The target is a B3/B4 tRNA-binding domain-containing protein, possibly a single domain of it, and the binder is a 120-residue nanobody.

Target sequence: MSTLHPQFEPLTYRLAWNGDFKLTPPRPERAELTEDRKKAVRSLLRAGGYKPSGRGRPASESLVKAFQEERFPQIHPVVDFFNWLSMETGLPISVLDHDLVVGDWEFRLGQPGESYIFNPSGQELKVEGLLLLADQDGATGSPVKDAQRTKISESTRNFLVVVWGTADLPESLARAAKEIEEWAPRLHLVSLS

Starting nanobody: EVQLAESGGGLVEPGGSLRLSCAASGRFFRLLDIGWGRQAPGKQRELVATISDDGDTEYVDSVKGRFTISRDNAKNTVYLQMNSLKPEDTAVYYCNANDFSSPSFTKGSWGQGTQVTVSS

This is the structural model for those sequences.
Amino acid sequence: MSTLHPQFEPLTYRLAWNGDFKLTPPRPERAELTEDRKKAVRSLLRAGGYKPSGRGRPASESLVKAFQEERFPQIHPVVDFFNWLSMETGLPISVLDHDLVVGDWEFRLGQPGESYIFNPSGQELKVEGLLLLADQDGATGSPVKDAQRTKISESTRNFLVVVWGTADLPESLARAAKEIEEWAPRLHLVSLS
Amino acid sequence: EVQLAESGGGLVEPGGSLRLSCAASGRFFRLLDIGWGRQAPGKQRELVATISDDGDTEYVDSVKGRFTISRDNAKNTVYLQMNSLKPEDTAVYYCNANDFSSPSFTKGSWGQGTQVTVSS
Repeated sequence: MSTLHPQFEPLTYRLAWNGDFKLTPPRPERAELTEDRKKAVRSLLRAGGYKPSGRGRPASESLVKAFQEERFPQIHPVVDFFNWLSMETGLPISVLDHDLVVGDWEFRLGQPGESYIFNPSGQELKVEGLLLLADQDGATGSPVKDAQRTKISESTRNFLVVVWGTADLPESLARAAKEIEEWAPRLHLVSLS
Repeated sequence: EVQLAESGGGLVEPGGSLRLSCAASGRFFRLLDIGWGRQAPGKQRELVATISDDGDTEYVDSVKGRFTISRDNAKNTVYLQMNSLKPEDTAVYYCNANDFSSPSFTKGSWGQGTQVTVSS
């Protein structure tokens, strides 16, 4: 009996981009992950028995650590915006190359023995019981790490964005939706149906 | 970016031990997931051991129980203790570093390698 967390409430967006790398997204000014936000996101990840720790921690916690070490990433205007939003809301966010997604996609829990490669070096994330997004070829991303197979590159122009939200953080969800609506035009992102 | 320098390779008899070191330069060592890969002649490079920024380790089955990876954040150094070495462990061993801070866009680095030869 593997069911998604009853409070799981994702936001999903399909966004087309014109490739303007000169755009300047917002930058974080502070980085504290409150205990309430941390607990809510970790609870979301534990629903299927997954244990978030180490490299299996929520991506939002890794961003906070990077900010605290004065190494918040500045890589790509679209990714940088969503990393900023993850910091502001405490919610993990995946930014995938939609052109690399195969067929329909669904949210599900990872199966026993399931893993995926998450970086160019070939490292694997074991995802048994973890909330993830899957297409017809398997996992594409999770609140922890995006799969290498569908990861964005400098040539990506069509994004699939997942805000890994929970009804336990309704202000964070509302903030995420509001900021995406306000910033998408400024970043030359166009919503697709 | 991060620069990686391996040392500690050499020639050893079967059953012997070696300790490899990987010195990493750069201010953000504490953010890195660091590992060791190896490449035997005619084969693809494979990761054999990794250690995350907070100390979680992973090993491929062929080295479990024989190899131990560890990190010393004060020295910006990662070690691979290799015990009970076998001729099939003969390879060039490469240090590998990956940045964990961005889930959506990552770039990894590899060192120049150090030769490990286990005599047959």

The site on the target spans a basic stretch at R55 and R57, a helix bearing K65 and E69, nonpolar residues such as I75 and V79, and loops around S121 and D146. Numbering runs sequentially along each chain and follows no antibody scheme. All structures and outcomes here are predicted, and none comes from measurement.

Each trial makes swaps in the template, the best nanobody so far.

## Trial 1: L31I and I51W

In CDR1, L31 lies against target K65, A66, E69 and R71, while I51 in CDR2 only grazes target R55. Swapping both is predicted to be strongly harmful. No reliable pose emerges, so contacts cannot explain the result, though isoleucine may fit the helix poorly or tryptophan may distort CDR2.

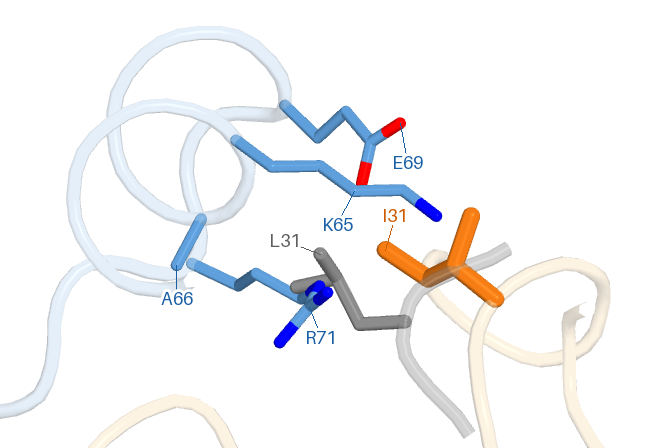
L31I beside target K65, A66, E69 and R71, with the old side chain gray, the new one orange and target residues blue. Throughout, dashed lines are the polar contacts of just the one model drawn; a bond that most other predictions lack is treated as absent in the text.

## Trial 2: I34M and F100V

Binder I34 has no consistent target contact, and F100 in CDR3 rests on target F118 and K145. The pair is predicted to be helpful and enters the template. M34 also lacks a steady partner, V100 merely brushes target R57, S62 and K145, and binder R27 loses its salt bridge to target E70. The contacts do not explain the gain.

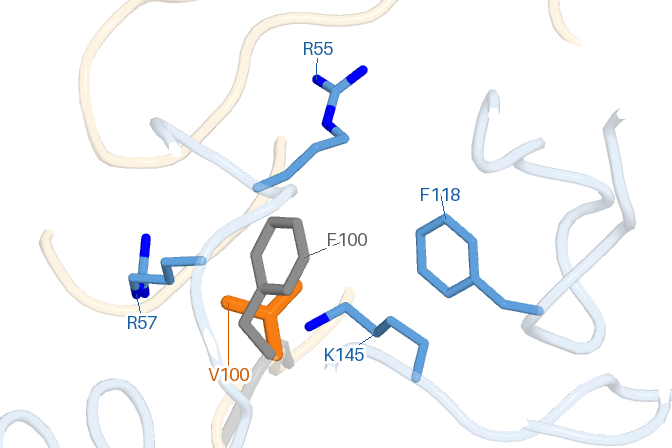
F100V with target R55, R57, F118 and K145.

## Trial 3: I51W and P103I

Binder I51 grazes target R55. P103 in CDR3 sits against target A59 and shares a backbone hydrogen bond with target D146. These swaps are predicted to be very harmful. The pose shifts, I103 lands on target I75 and I152, and CDR1 loses contacts with target K65, E69 and R71. Proline's rigid ring may hold CDR3 in shape, but the tryptophan could also be responsible.

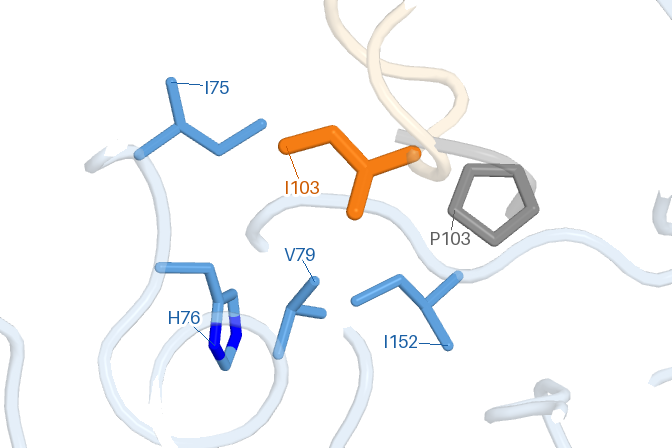
P103I with target I75, V79 and I152, the old binder overlaid on the new pose.

## Trial 4: D53N and E58N

Both CDR2 acids form salt bridges, D53 with target R57 and K65, and E58 with target R55. Replacing them is predicted to be severely harmful. Neither asparagine keeps a steady target contact, which suggests that neutral amides cannot stand in for negative charge against this basic surface.

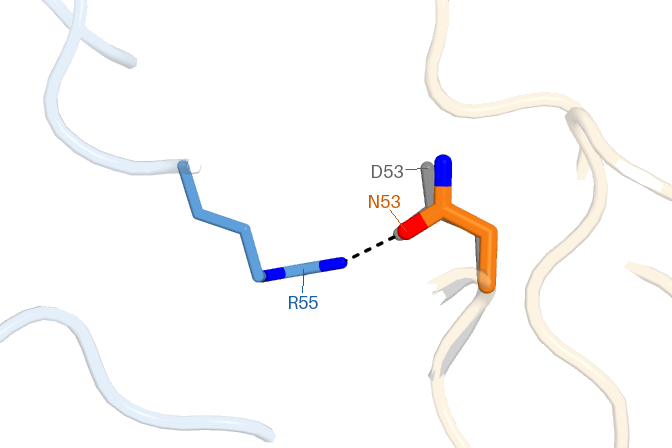
D53N with target R55, the old binder overlaid on the new pose.

## Trial 5: T50A and S52N

Binder T50 hydrogen-bonds to target R55 and touches target Q123, while binder S52 lies against the same arginine. The prediction for this pair is strongly harmful. A50 and N52 keep the packing, but the hydrogen bond disappears, as do CDR1 contacts with target K65 and E69. The missing hydroxyl or the larger residue at 52 may unsettle the fit.

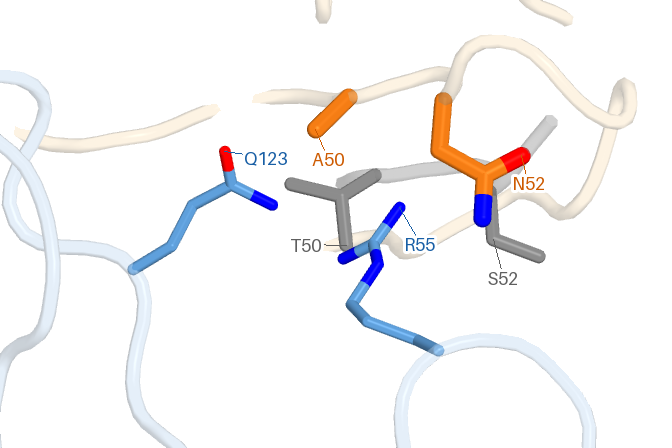
T50A and S52N with target R55 and Q123.

## Trial 6: E58Y and S104A

Binder E58 pairs with target R55, and S104 in CDR3 touches target V79 while hydrogen-bonding to target D146. Together the swaps are predicted to be highly harmful. Y58 scarcely reaches the arginine, which also loses its salt bridge to binder D33. A104 meets target V79 and I152 but lacks a hydroxyl. Added nonpolar contact apparently cannot repay the lost polar bonds.

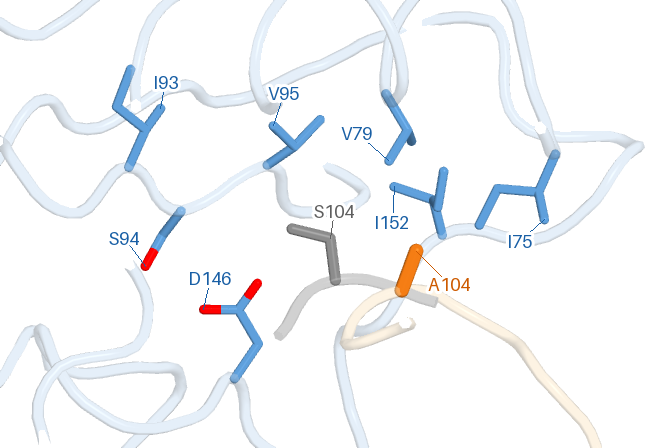
S104A with target V79, V95, D146 and I152.

## Trial 7: S52V, P103I and S104D

Binder S52 contacts target R55, P103 contacts target A59 and D146, and S104 contacts target V79 and D146. The triple swap is predicted to be very harmful, and the nanobody cannot be placed with confidence. One possible cause is repulsion between the new aspartate and target D146.

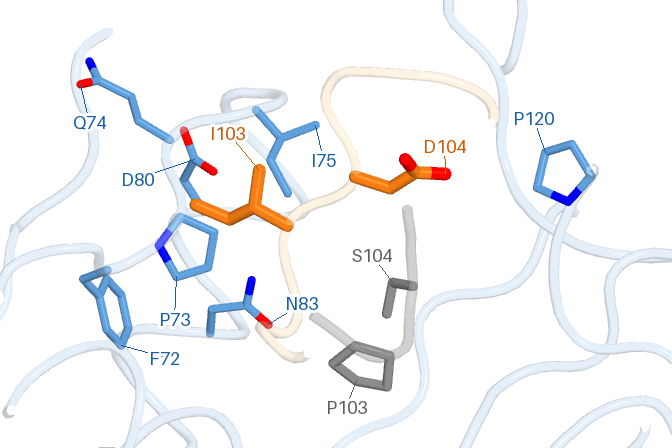
P103I and S104D overlaid on the template's pose, with target P73, I75, D80 and N83.

## Trial 8: I51L, D54Q and P103I

Binder I51 grazes target R55, D54 hydrogen-bonds to the backbone of target G54, and P103 meets target A59 and D146. This combination is predicted to be severely harmful. L51 has no steady partner, and Q54 turns to target R57 and K65. I103 stays near the proline's partners but loses the backbone hydrogen bond, hinting that loop geometry matters more here than nonpolar bulk.

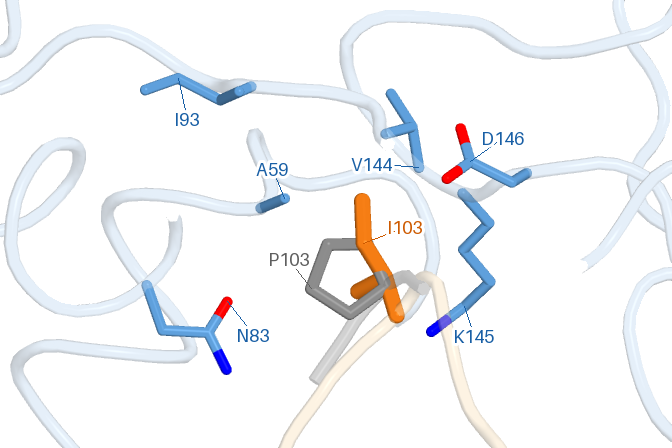
P103I with target A59, K145 and D146.

## Trial 9: T50S and S104G

Binder T50 bonds to target R55 and touches target Q123, while S104 bonds to target D146 and touches target V79. Trimming both is predicted to be harmful, though less so than the earlier setbacks. S50 keeps its hydrogen bond but leaves target Q123, and G104 only skims target K151 and I152. Lost packing, the missing hydroxyl at 104 or a looser CDR3 could each contribute.

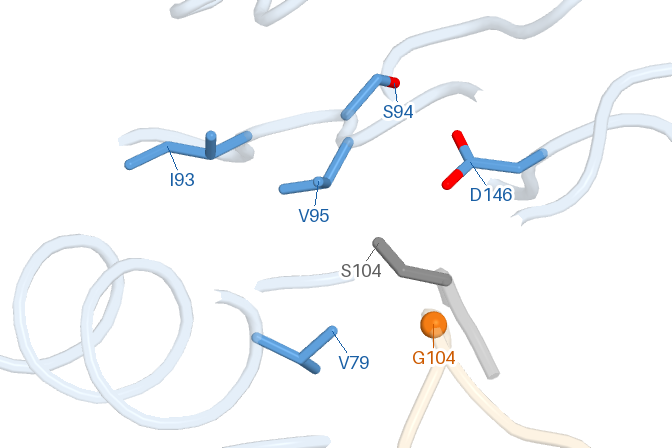
S104G with target V79, V95 and D146.

## Trial 10: D33V and P103A

D33 in CDR1 makes a salt bridge with target R55 and a hydrogen bond to target Q123, and P103 contacts target A59 and D146. The predicted effect is strongly harmful. There is no dependable pose to inspect, but valine cannot make aspartate's polar bonds, and alanine may relax the CDR3 turn.

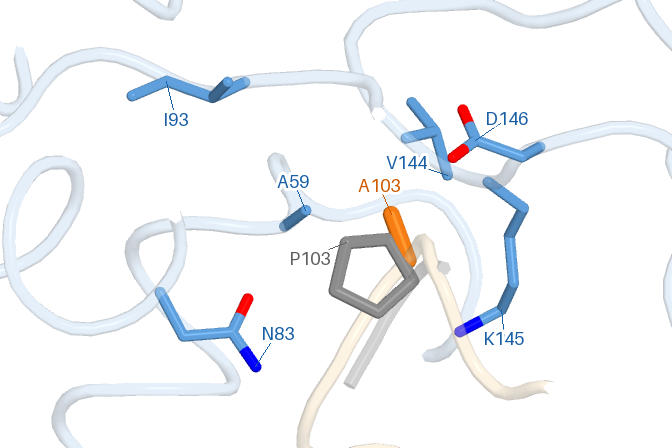
P103A with target A59, K145 and D146.

## Trial 11: L31D and P103F

Binder L31 covers target K65, A66, E69 and R71, while P103 adjoins target A59 and D146. Changing the two is predicted to be highly harmful, and no trustworthy pose results. Aspartate may be repelled by target E69, and phenylalanine may be too large for the proline's place.

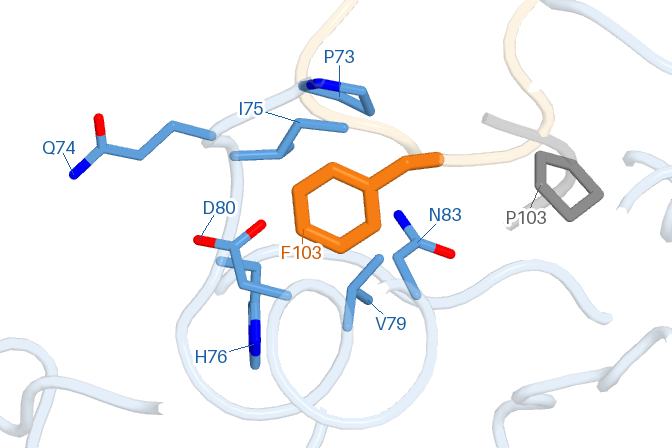
P103F overlaid on the template's pose, with target P73, I75, V79 and N83.

## Trial 12: I51T and T106S

Binder I51 lightly touches target R55, and T106 in CDR3 hydrogen-bonds to target K151. These swaps are predicted to be harmless, leaving the design about level, and the template stays as it is. T51 still grazes the arginine, while S106 only brushes target N119, P120 and K151. The bond to the lysine therefore seems dispensable.

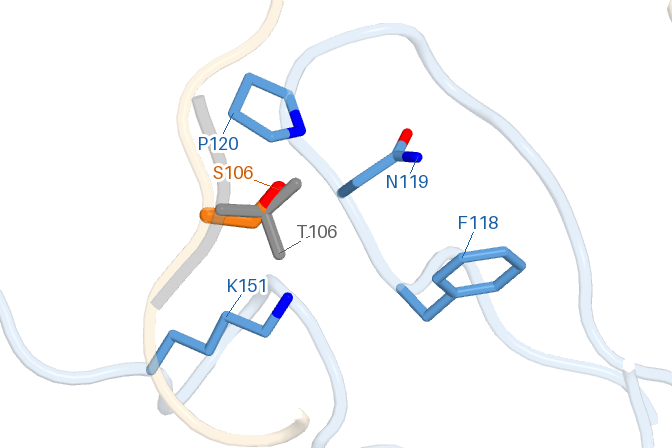
T106S with target F118, N119, P120 and K151.

## Trial 13: D33T and S104N

Binder D33 engages target R55 and Q123, and S104 engages target V79 and D146. This pair is predicted to be very harmful. T33 retains only a faint contact with target Q123. N104 still touches target V79, but its hydrogen bond moves to target N83. Polarity alone appears insufficient at one or both positions, where charge and reach probably count.

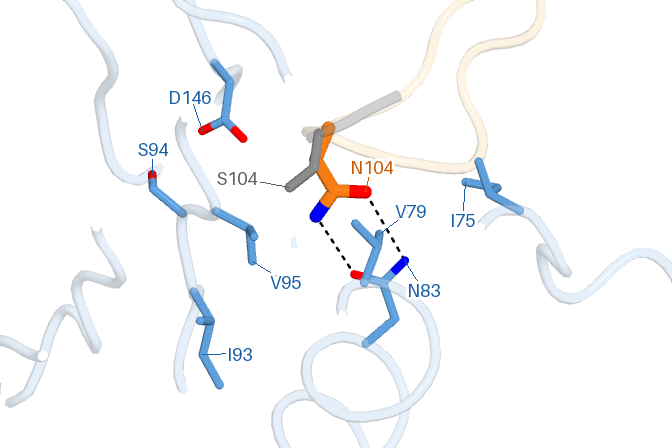
S104N with target V79, N83 and D146.

## Trial 14: S101V and G108S

In CDR3, S101 rests on target P73 and G108 has no steady partner. The swaps are predicted to be helpful, and both join the template. V101 reaches target L63 and A66 as well as P73, while S108 touches target P120 and hydrogen-bonds to target S121. The gain may come from covering nonpolar surface, from the new hydroxyl, or from both.

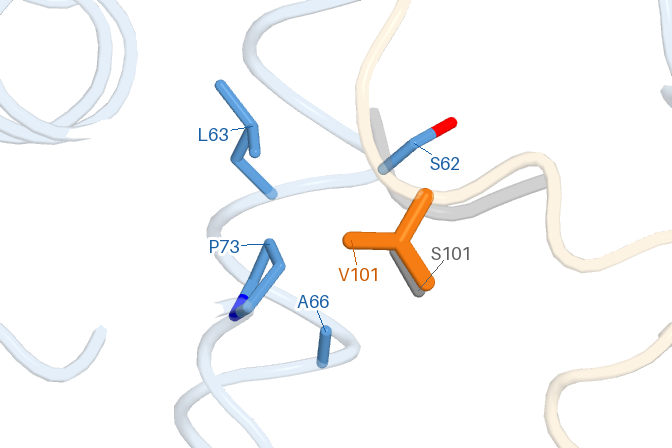
S101V with target S62, L63, A66 and P73.

## Trial 15: S52H and D99N

Binder S52 lies against target R55, and in this template D99 forms a salt bridge with target R71. A strongly harmful effect is predicted. H52 still touches target R55, but N99 has no steady contact and binder L31 leaves target K65. Lost charge near target R71 and crowding at position 52 are both plausible causes.

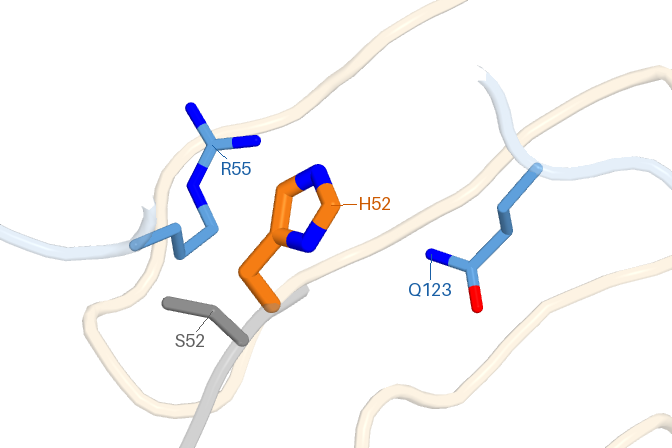
S52H with target R55 and Q123.

## Trial 16: D54N and D99N

Binder D54 touches target G54 and pairs with target R57, while D99 pairs with target R71. Neutralizing both is predicted to be severely harmful. N54 hydrogen-bonds to target K65, N99 disengages, and binder L31 loses target K65, E69 and R71. D99N is shared with the previous trial, which makes it a suspect, although it is never tested alone.

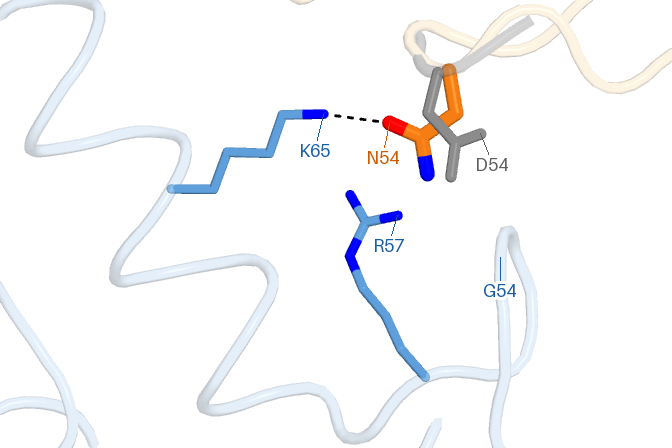
D54N with target G54, R57 and K65.

## Trial 17: R27D, D54S and V101S

Binder R27 now has no steady contact, D54 meets target G54 and R57, and V101 covers target L63, A66 and P73. The three swaps are predicted to be helpful and are carried forward. D27 gains a salt bridge with target R71, S54 makes only glancing contacts, and S101 keeps just target P73. Elsewhere, binder D56 bonds to the backbone of target R55, while binder D33 and D99 lose their salt bridges. D27 may drive the gain by taking over target R71 from D99, but its effect is not isolated.

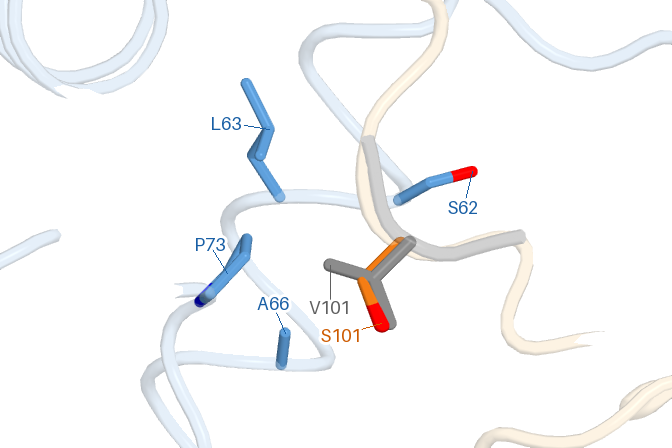
V101S with target S62, L63, A66 and P73.

## The resulting design

The best design comes from trial 17 and is predicted to be far better than the start. It carries R27D, I34M, D54S, F100V and G108S, with position 101 back to serine, and its interface is modelled with confidence.

Final nanobody: EVQLAESGGGLVEPGGSLRLSCAASGDFFRLLDMGWGRQAPGKQRELVATISDSGDTEYVDSVKGRFTISRDNAKNTVYLQMNSLKPEDTAVYYCNANDVSSPSFTKSSWGQGTQVTVSS

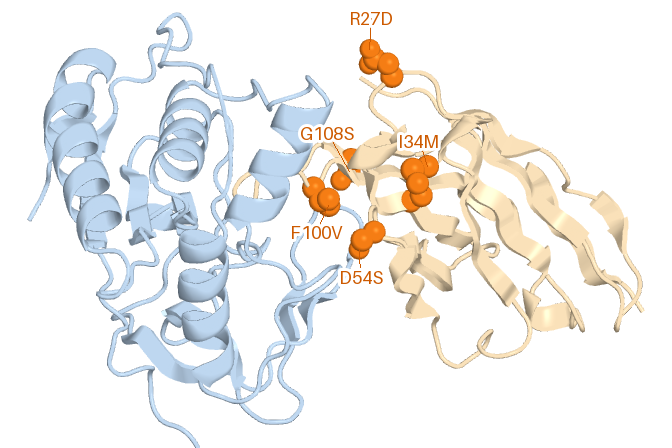
The final complex, with the target pale blue, the binder pale orange and side chains that differ from the start as orange spheres.

## What the predictions favor

Because every trial combines swaps, preferences at single positions are inferences. The predictions favor acidic binder residues facing the target's basic ones: D53 toward target R57 and K65, E58 toward target R55, and D27 toward target R71. They also favor keeping binder D33 and D99, whereas the acid at 54 can give way to serine. Beside target R55, a hydroxyl at binder position 50 and a small serine at 52 appear to fit best.

In CDR3, the favored arrangement is a rigid P103 and a small, hydroxyl-bearing S104, both bonded to target D146. Nonpolar contact comes from binder L31 on the target helix and from binder F105 on target I75 and I152, while binder N96 and N98 hydrogen-bond to target S121. F105, N96 and N98 are never varied.

Binder positions 34, 100, 101, 106 and 108 appear to leave room for change. The predictions argue against replacing L31, P103 or S104, enlarging position 52, placing tryptophan at 51, or stripping the negative charge from positions 33, 53, 58 and 99.